Mutating a nanobody against a folate pathway kinase

The target is 2-amino-4-hydroxy-6-hydroxymethyldihydropteridine pyrophosphokinase from Verrucomicrobiae, an enzyme of folate synthesis. The site spans helices, strands and loops, and mixes hydrophobic side chains with polar and charged ones. The binder is a nanobody of 121 residues.

Target sequence: MPKIGLSLGSNLGDRLANLSIAVRRLEPVRSSEHFLVSSVYETDPVGCPPGSPSFYNATIEIETELTPLALLEETQRLEIQMGREEDHEKNAPRPIDIDLLYYGDLVVESPDLALPHPRMYQREFVLRPLREIRPDLVSEELLSSVSNQEEKVAPIEGRINVPDPV

Starting nanobody: QVQLQESGGGVVGPGGSLRLACAFSGRTASVYRIAWFRQTPGEERDFVAAIFLTFGSTSYGDFVEGRFTITRDNAKNTVNLQMNFLKPEDTADYYCAAKTVNGDPDEYDYWGQGTQVTVSS

Structure prediction before any mutation:
Amino acid sequence: MPKIGLSLGSNLGDRLANLSIAVRRLEPVRSSEHFLVSSVYETDPVGCPPGSPSFYNATIEIETELTPLALLEETQRLEIQMGREEDHEKNAPRPIDIDLLYYGDLVVESPDLALPHPRMYQREFVLRPLREIRPDLVSEELLSSVSNQEEKVAPIEGRINVPDPV
Amino acid sequence: QVQLQESGGGVVGPGGSLRLACAFSGRTASVYRIAWFRQTPGEERDFVAAIFLTFGSTSYGDFVEGRFTITRDNAKNTVNLQMNFLKPEDTADYYCAAKTVNGDPDEYDYWGQGTQVTVSS
């Protein structure tokens, strides 16, 4: 069963609650008890309008029976369900971003999907939470190399609320 | 800064094998992906193979058809390309290239000087 990495981000409303809701709504996608979840990190809003709130970011690792494309479609559906407009009208801030980082050791390079995520290695807000749950994928040296990038990425005290399995 | 050095090129008959090596040095902790490309004079570079160093994930160009294998030497900063069942069409200059965390994710930041592979009929 491949291990799937996901990055979660929110800069709208109750950011911690949004992350927790996203994790709960991903539960039907999971095909096993395997679940890793990082601390939540506060990060500066890069490329956003002036005055935008900071992001809360976290990473998780799950297992699924969905194909990579089916998983992408499901994460996009969840983003829409939580407030993202469908079909090309993405002008408003949305409560959640869900990015696929990796799908086992699979490499996909198509117009619709690229895995491992092509920009994850330039993103401290991805790499720092990921190192917490998968230190074998992100060495301290690799993470230090990215820190030349500028943005503050620091843990918060709150945690993603993960309900017990039924 | 990262430096790349290819080795292992040469002349071989059809159906033969060669093993190319790409040694990388300098700020090696920043390197997350190594790839091999090939080029014939007057043509665009063709993607041959790539490896993500920590995942171990590999990918290959369609023309490889299972004949080449890219691997990392865990004890060294070296990535190898084992080339089997070589065809005259595989004749080219072979380059390794590296992506680093400080570079453009859509481009390879560093390139070696190349090593010539000639498959003579």

All structures and binding effects described here are computed, and none has been measured. Residues are numbered sequentially along each chain, not by an antibody scheme. Each design is made from, and compared with, the best one so far, called the reference.

We begin with Tyr32→Arg + Ser59→Asn. In the starting binder, Tyr32 of CDR1 lies against target Tyr121, and Ser59 of CDR2 against target Val107. With this pair, the binder is predicted to bind far less tightly. No reliable pose emerges. More polar side chains may suit these hydrophobic partners poorly, but the two effects cannot be separated.

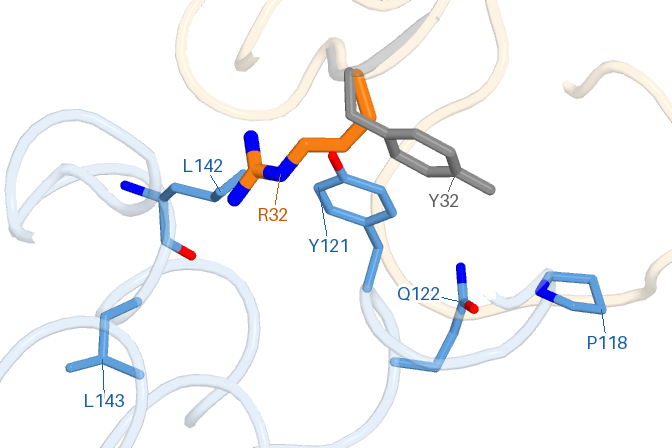
Tyr32→Arg is overlaid on the reference pose near target Tyr121 and Gln122, with the old side chain gray, the new one orange and target residues blue. Only one of the repeated predictions is pictured each time, with dashes for its possible hydrogen bonds; the discussion ignores those that don't recur across predictions.

Val101→Phe changes a CDR3 residue that nestles among target Tyr121, Leu142, Ser145 and Val146. The modelled interface is much less stable, and the binder has no dependable placement. Both side chains are hydrophobic, so size and shape are the likely issue: a space that fits valine may not admit a ring.

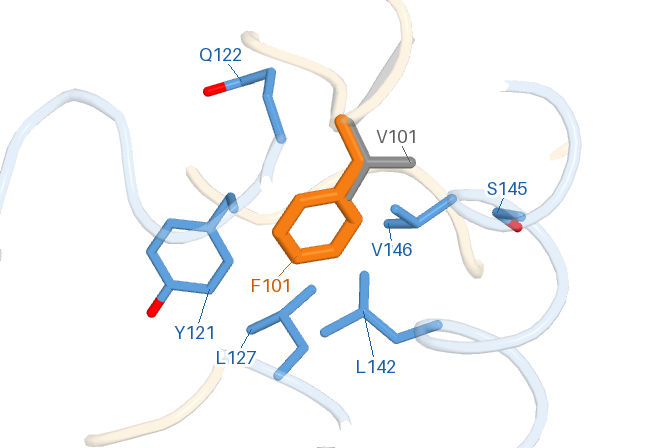
Val101→Phe is overlaid on the reference pose among target Tyr121, Leu142, Ser145 and Val146.

Phe55→Leu + Ser57→Glu alters CDR2. Phe55 is surrounded by target Tyr102, Pro116, Met120, Tyr121 and Leu137, while Ser57 hydrogen-bonds to the backbone of target Asp105. Predicted affinity goes down sharply, leaving no trustworthy structure. Leucine may underfill the hydrophobic pocket, and glutamate may be repelled by the aspartate. Either could account for the loss.

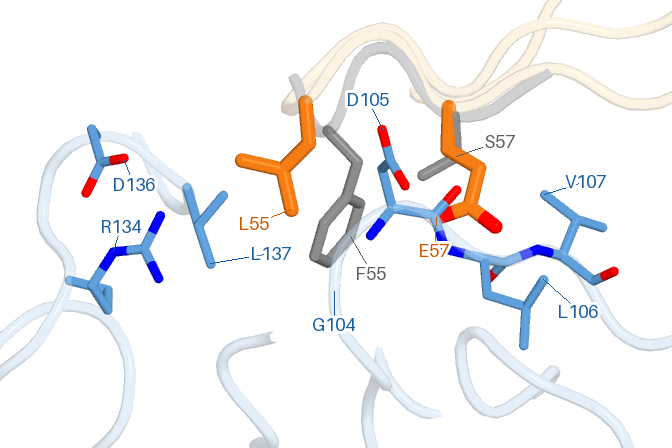
Phe55→Leu + Ser57→Glu is overlaid on the reference pose near target Asp105, Val107 and Leu137.

Thr58→Ala shortens a CDR2 residue that only grazes target Asp105 and Val107. This binder is predicted to outbind the reference. Alanine keeps just a faint contact with target Val107, so the contacts do not explain the gain. The mutation is carried forward in the new reference.

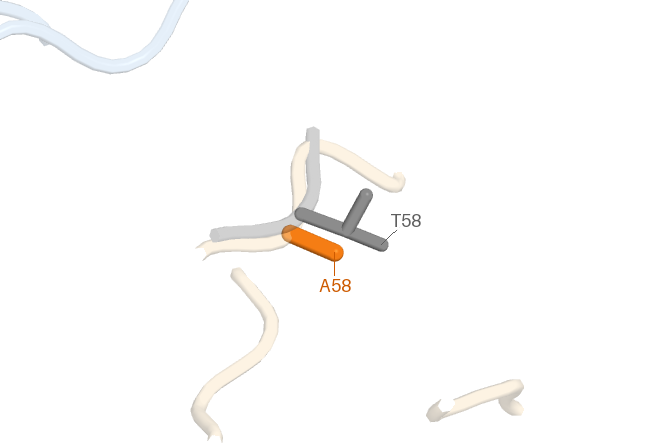
Thr58→Ala is shown with no target residue close enough to draw.

In Ser30→Ala + Phe52→Gly, the CDR1 serine merely brushes target Leu142 and Ser145, whereas the CDR2 phenylalanine rests on target Val107, Pro116 and Tyr121. In the prediction, the binder holds the target far less tightly. Its position is uncertain. Loss of the ring's broad hydrophobic surface is a plausible cause, although neither mutation is tested alone.

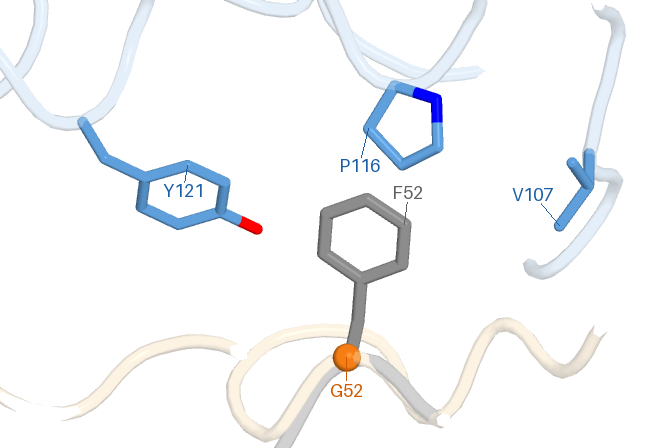
Phe52→Gly is shown beside target Val107, Pro116 and Tyr121.

Arg33→Glu reverses the charge of a CDR1 residue that forms a salt bridge with target Glu109. The computed interface is less stable. The new glutamate finds no lasting partner, and binder Phe52 loses contact with target Tyr121. A likely reason is that an attraction has been replaced by repulsion between acidic side chains.

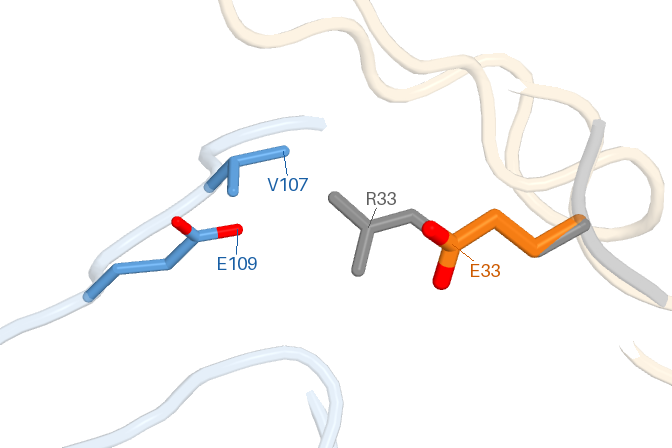
Arg33→Glu is shown with target Val107 and Glu109.

Pro105→Thr replaces a CDR3 proline that sits against target Arg119 and Gln122. Under this mutation, predicted affinity goes down. Threonine touches the same residues, but the neighbouring binder Asp106 loses its salt bridge to target Arg119. Proline restricts the backbone, and here it may hold the loop so that the aspartate meets its partner.

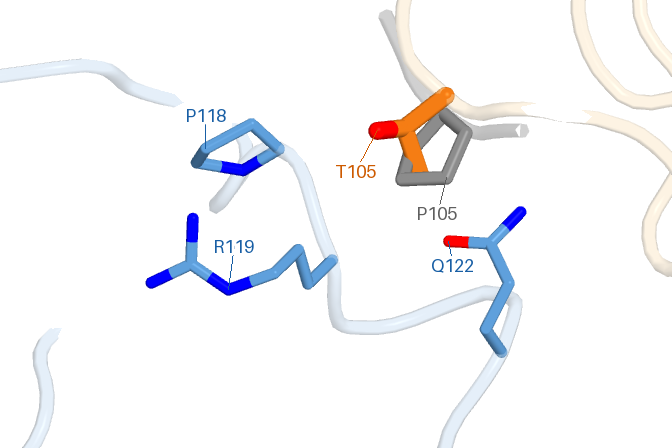
Pro105→Thr is shown with target Pro118, Arg119 and Gln122.

Ser30→Thr + Thr54→Asn changes the serine that skims target Leu142 and Ser145, along with a CDR2 threonine that leans on target Leu137. The design is expected to outbind the reference. Binder Thr30 only brushes target Ser145, while Asn54 stays against target Leu137 and adds a hydrogen bond to its backbone. The longer reach of the amide may help, though the credit belongs to the pair. Both mutations join Ala58 in the reference.

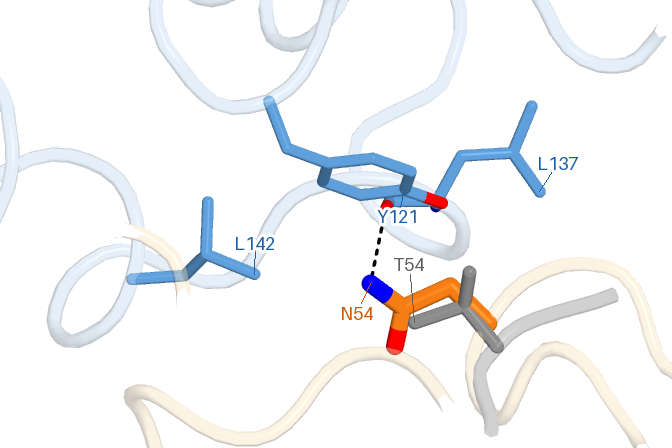
Thr54→Asn is shown with target Tyr121, Leu137 and Leu142.

Phe55→Tyr adds a hydroxyl to the ring enclosed by target Tyr102, Pro116, Met120, Tyr121 and Leu137. With it, the binder is predicted to bind far less tightly. The model adopts a different pose, in which the tyrosine meets the target's Arg30, Ser31, Ser32 and Glu33. The original pocket probably lacks either room or a hydrogen-bond partner for the hydroxyl. Even a conservative mutation can be costly in an enclosed position.

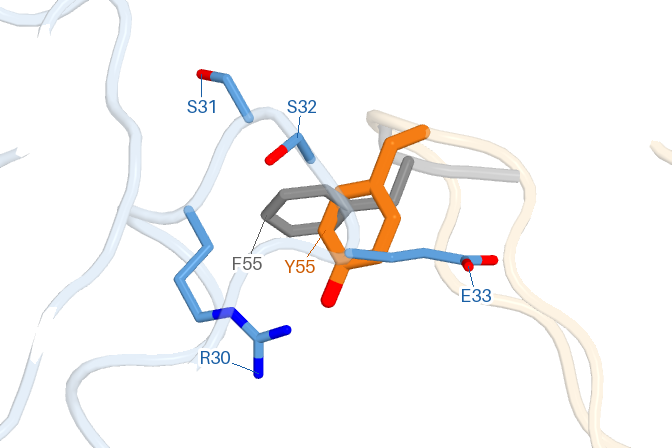
Phe55→Tyr is shown near target Arg30, Ser31, Ser32 and Glu33, with the reference binder overlaid on the new pose.

Ala29→Thr + Ser59→Gly enlarges a CDR1 residue touching target Glu141 and removes the side chain touching target Val107. The predicted interface is much less stable, with no convincing pose. Threonine could crowd its neighbour, and glycine could cost packing and loosen the backbone. The pairing leaves the cause open.

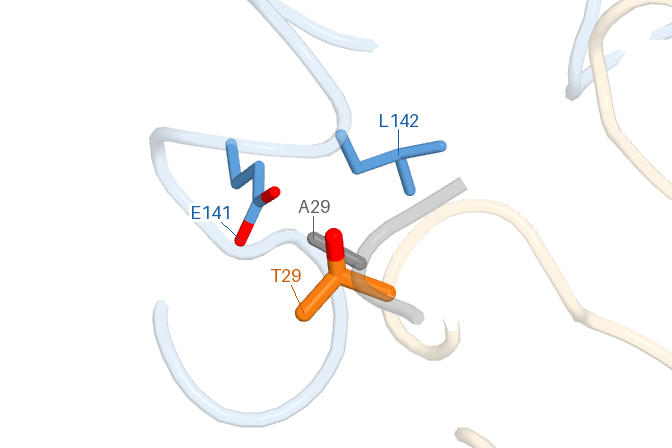
Ala29→Thr is shown with target Glu141 and Leu142.

Thr30→Asn + Phe55→His changes a residue in light contact with target Ser145, together with the ring in the pocket around target Met120 and Tyr121. Computed affinity falls steeply, and the binder cannot be placed reliably. Histidine is aromatic but smaller and more polar than phenylalanine, so it probably suits the pocket poorly. Binder Asn30 may also contribute.

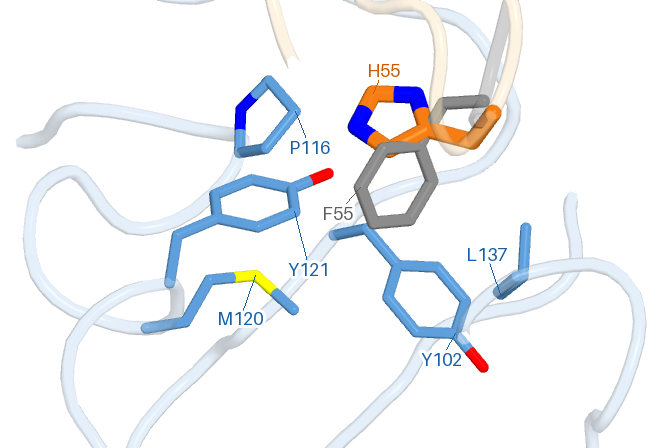
Phe55→His is overlaid on the reference pose among target Tyr102, Pro116, Met120, Tyr121 and Leu137.

Arg33→Tyr + Phe55→Tyr replaces both the salt-bridge partner of target Glu109 and that same pocket ring. This binder is predicted to underperform the reference by a wide margin. There is no credible pose to inspect. Since Phe55→Tyr alone gives a large predicted loss, the design says little about tyrosine at binder position 33.

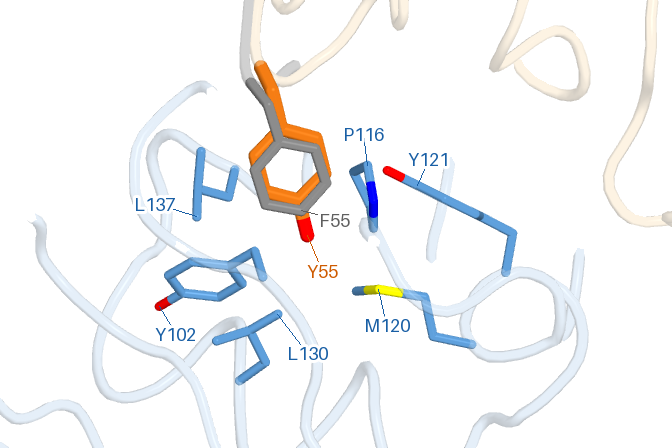
Phe55→Tyr is shown with target Tyr102, Pro116, Met120, Tyr121, Leu130 and Leu137.

Arg33→Glu + Ala58→Thr swaps out the arginine paired with target Glu109 and restores threonine where alanine grazes target Val107. The binder is expected to bind less tightly. Its Glu33 again has no steady partner, and its Thr58 remains at the fringe of target Val107. The result agrees with the earlier single mutations, which favor arginine over glutamate and alanine over threonine.

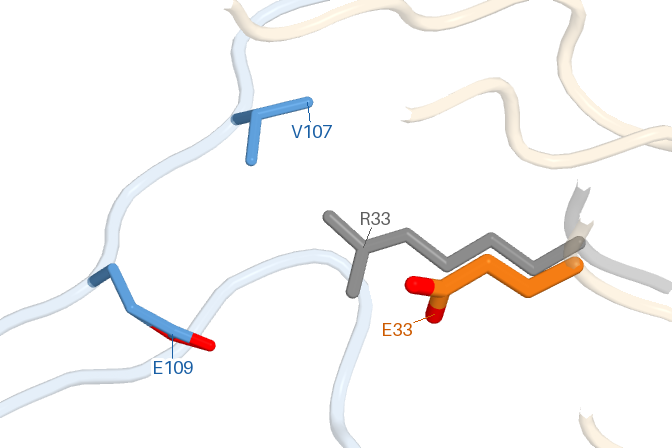
Arg33→Glu is shown near target Val107 and Glu109.

Tyr32→Phe removes the hydroxyl from the CDR1 ring that lies on target Tyr121. The modelled interface is less stable. The ring contact survives, but binder Val101 loses touch with target Leu142. The hydroxyl may help seat the neighbouring loops, although these contacts do not show how.

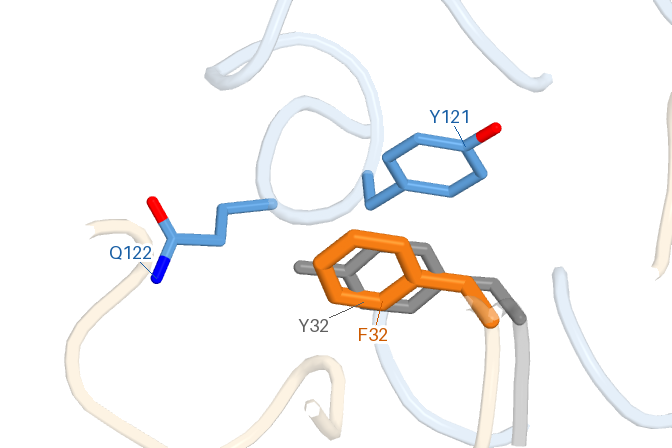
Tyr32→Phe is shown with target Tyr121 and Gln122.

Thr100→Asp puts a charge on a CDR3 residue that only just reaches target Gln122. Predicted affinity drops greatly. Aspartate makes no persistent target contact, but losing so light a touch hardly explains so large an effect. The charge may be costly to shield from water, or it may disturb the loop.

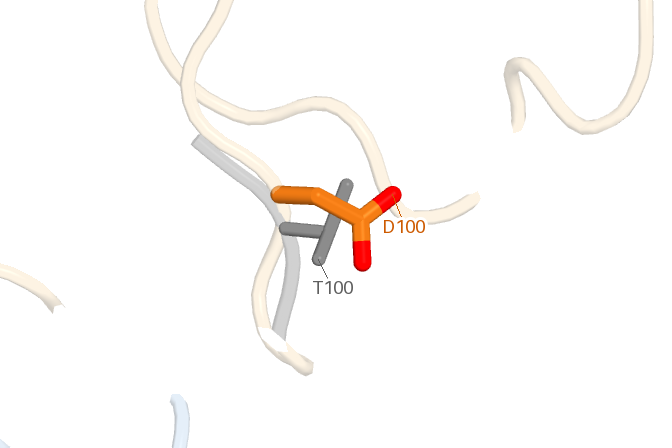
Thr100→Asp is shown with no target residue near enough to draw.

Arg33→His + Asn54→Gln changes the residues that form the salt bridge to target Glu109 and the hydrogen bond to the backbone of target Leu137. This binder is predicted to outbind the reference, and both mutations are kept. Neither of those bonds survives. His33 has no steady target contact, while Gln54 lies against target Tyr121 as well as Leu137. Binder Tyr32 and the backbone of binder Thr100 gain hydrogen bonds to target Gln122. Meanwhile, binder Val101 loses its backbone hydrogen bond to that glutamine, and binder Phe52 parts from target Tyr121. The new packing and rearranged bonds may outweigh the losses, but neither mutation can be credited alone.

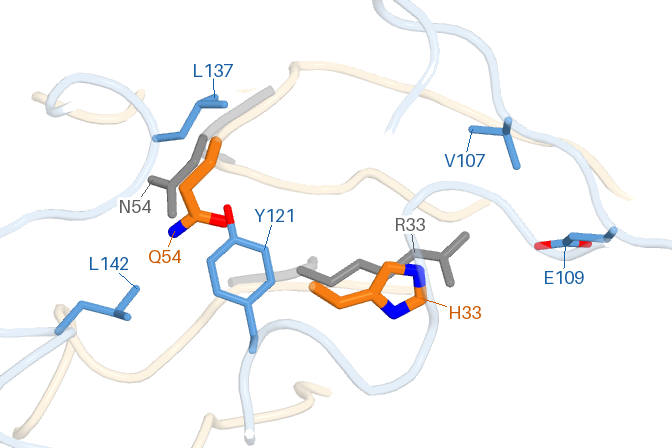
Arg33→His + Asn54→Gln is shown with target Val107, Glu109, Tyr121, Leu137 and Leu142.

This design is the best overall, and it is predicted to bind far better than the start. It differs from the starting nanobody by Ser30→Thr + Arg33→His + Thr54→Gln + Thr58→Ala.

Final nanobody: QVQLQESGGGVVGPGGSLRLACAFSGRTATVYHIAWFRQTPGEERDFVAAIFLQFGSASYGDFVEGRFTITRDNAKNTVNLQMNFLKPEDTADYYCAAKTVNGDPDEYDYWGQGTQVTVSS

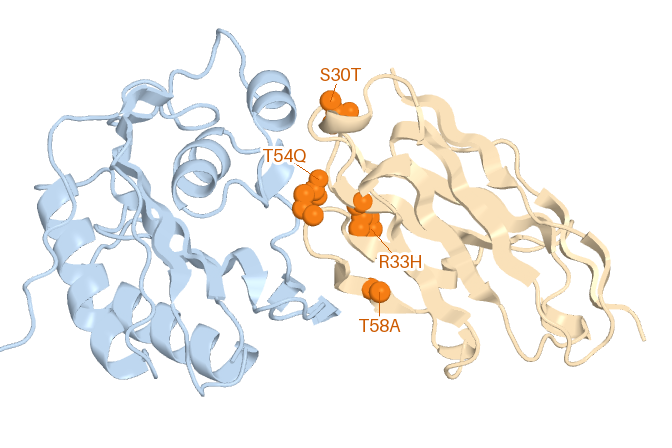
The whole final complex is shown with the target pale blue, the binder pale orange and the side chains that differ from the start as orange spheres.

The predictions favor a binder that fits closely around the hydrophobic surface at target Tyr121. That means phenylalanine at binder position 55, a compact valine at 101, tyrosine with its hydroxyl at 32, and probably the ring at 52. Around this core, they favor hydrogen bonds to target Gln122, Ser145 and Asp105, and binder Pro105 beside the salt bridge from Asp106 to target Arg119. The small binder residues Ala29, Ser57 and Ser59 are sensible to keep, though each is changed only in a pair.

Predicted gains come from alanine at binder position 58 and from pairs that place an amide at 54. The salt bridge from position 33 appears dispensable, at least with His33 and Gln54 together. The changes to avoid are an acid at binder position 33 or 100, a bulky ring at 101, and a polar ring at 55.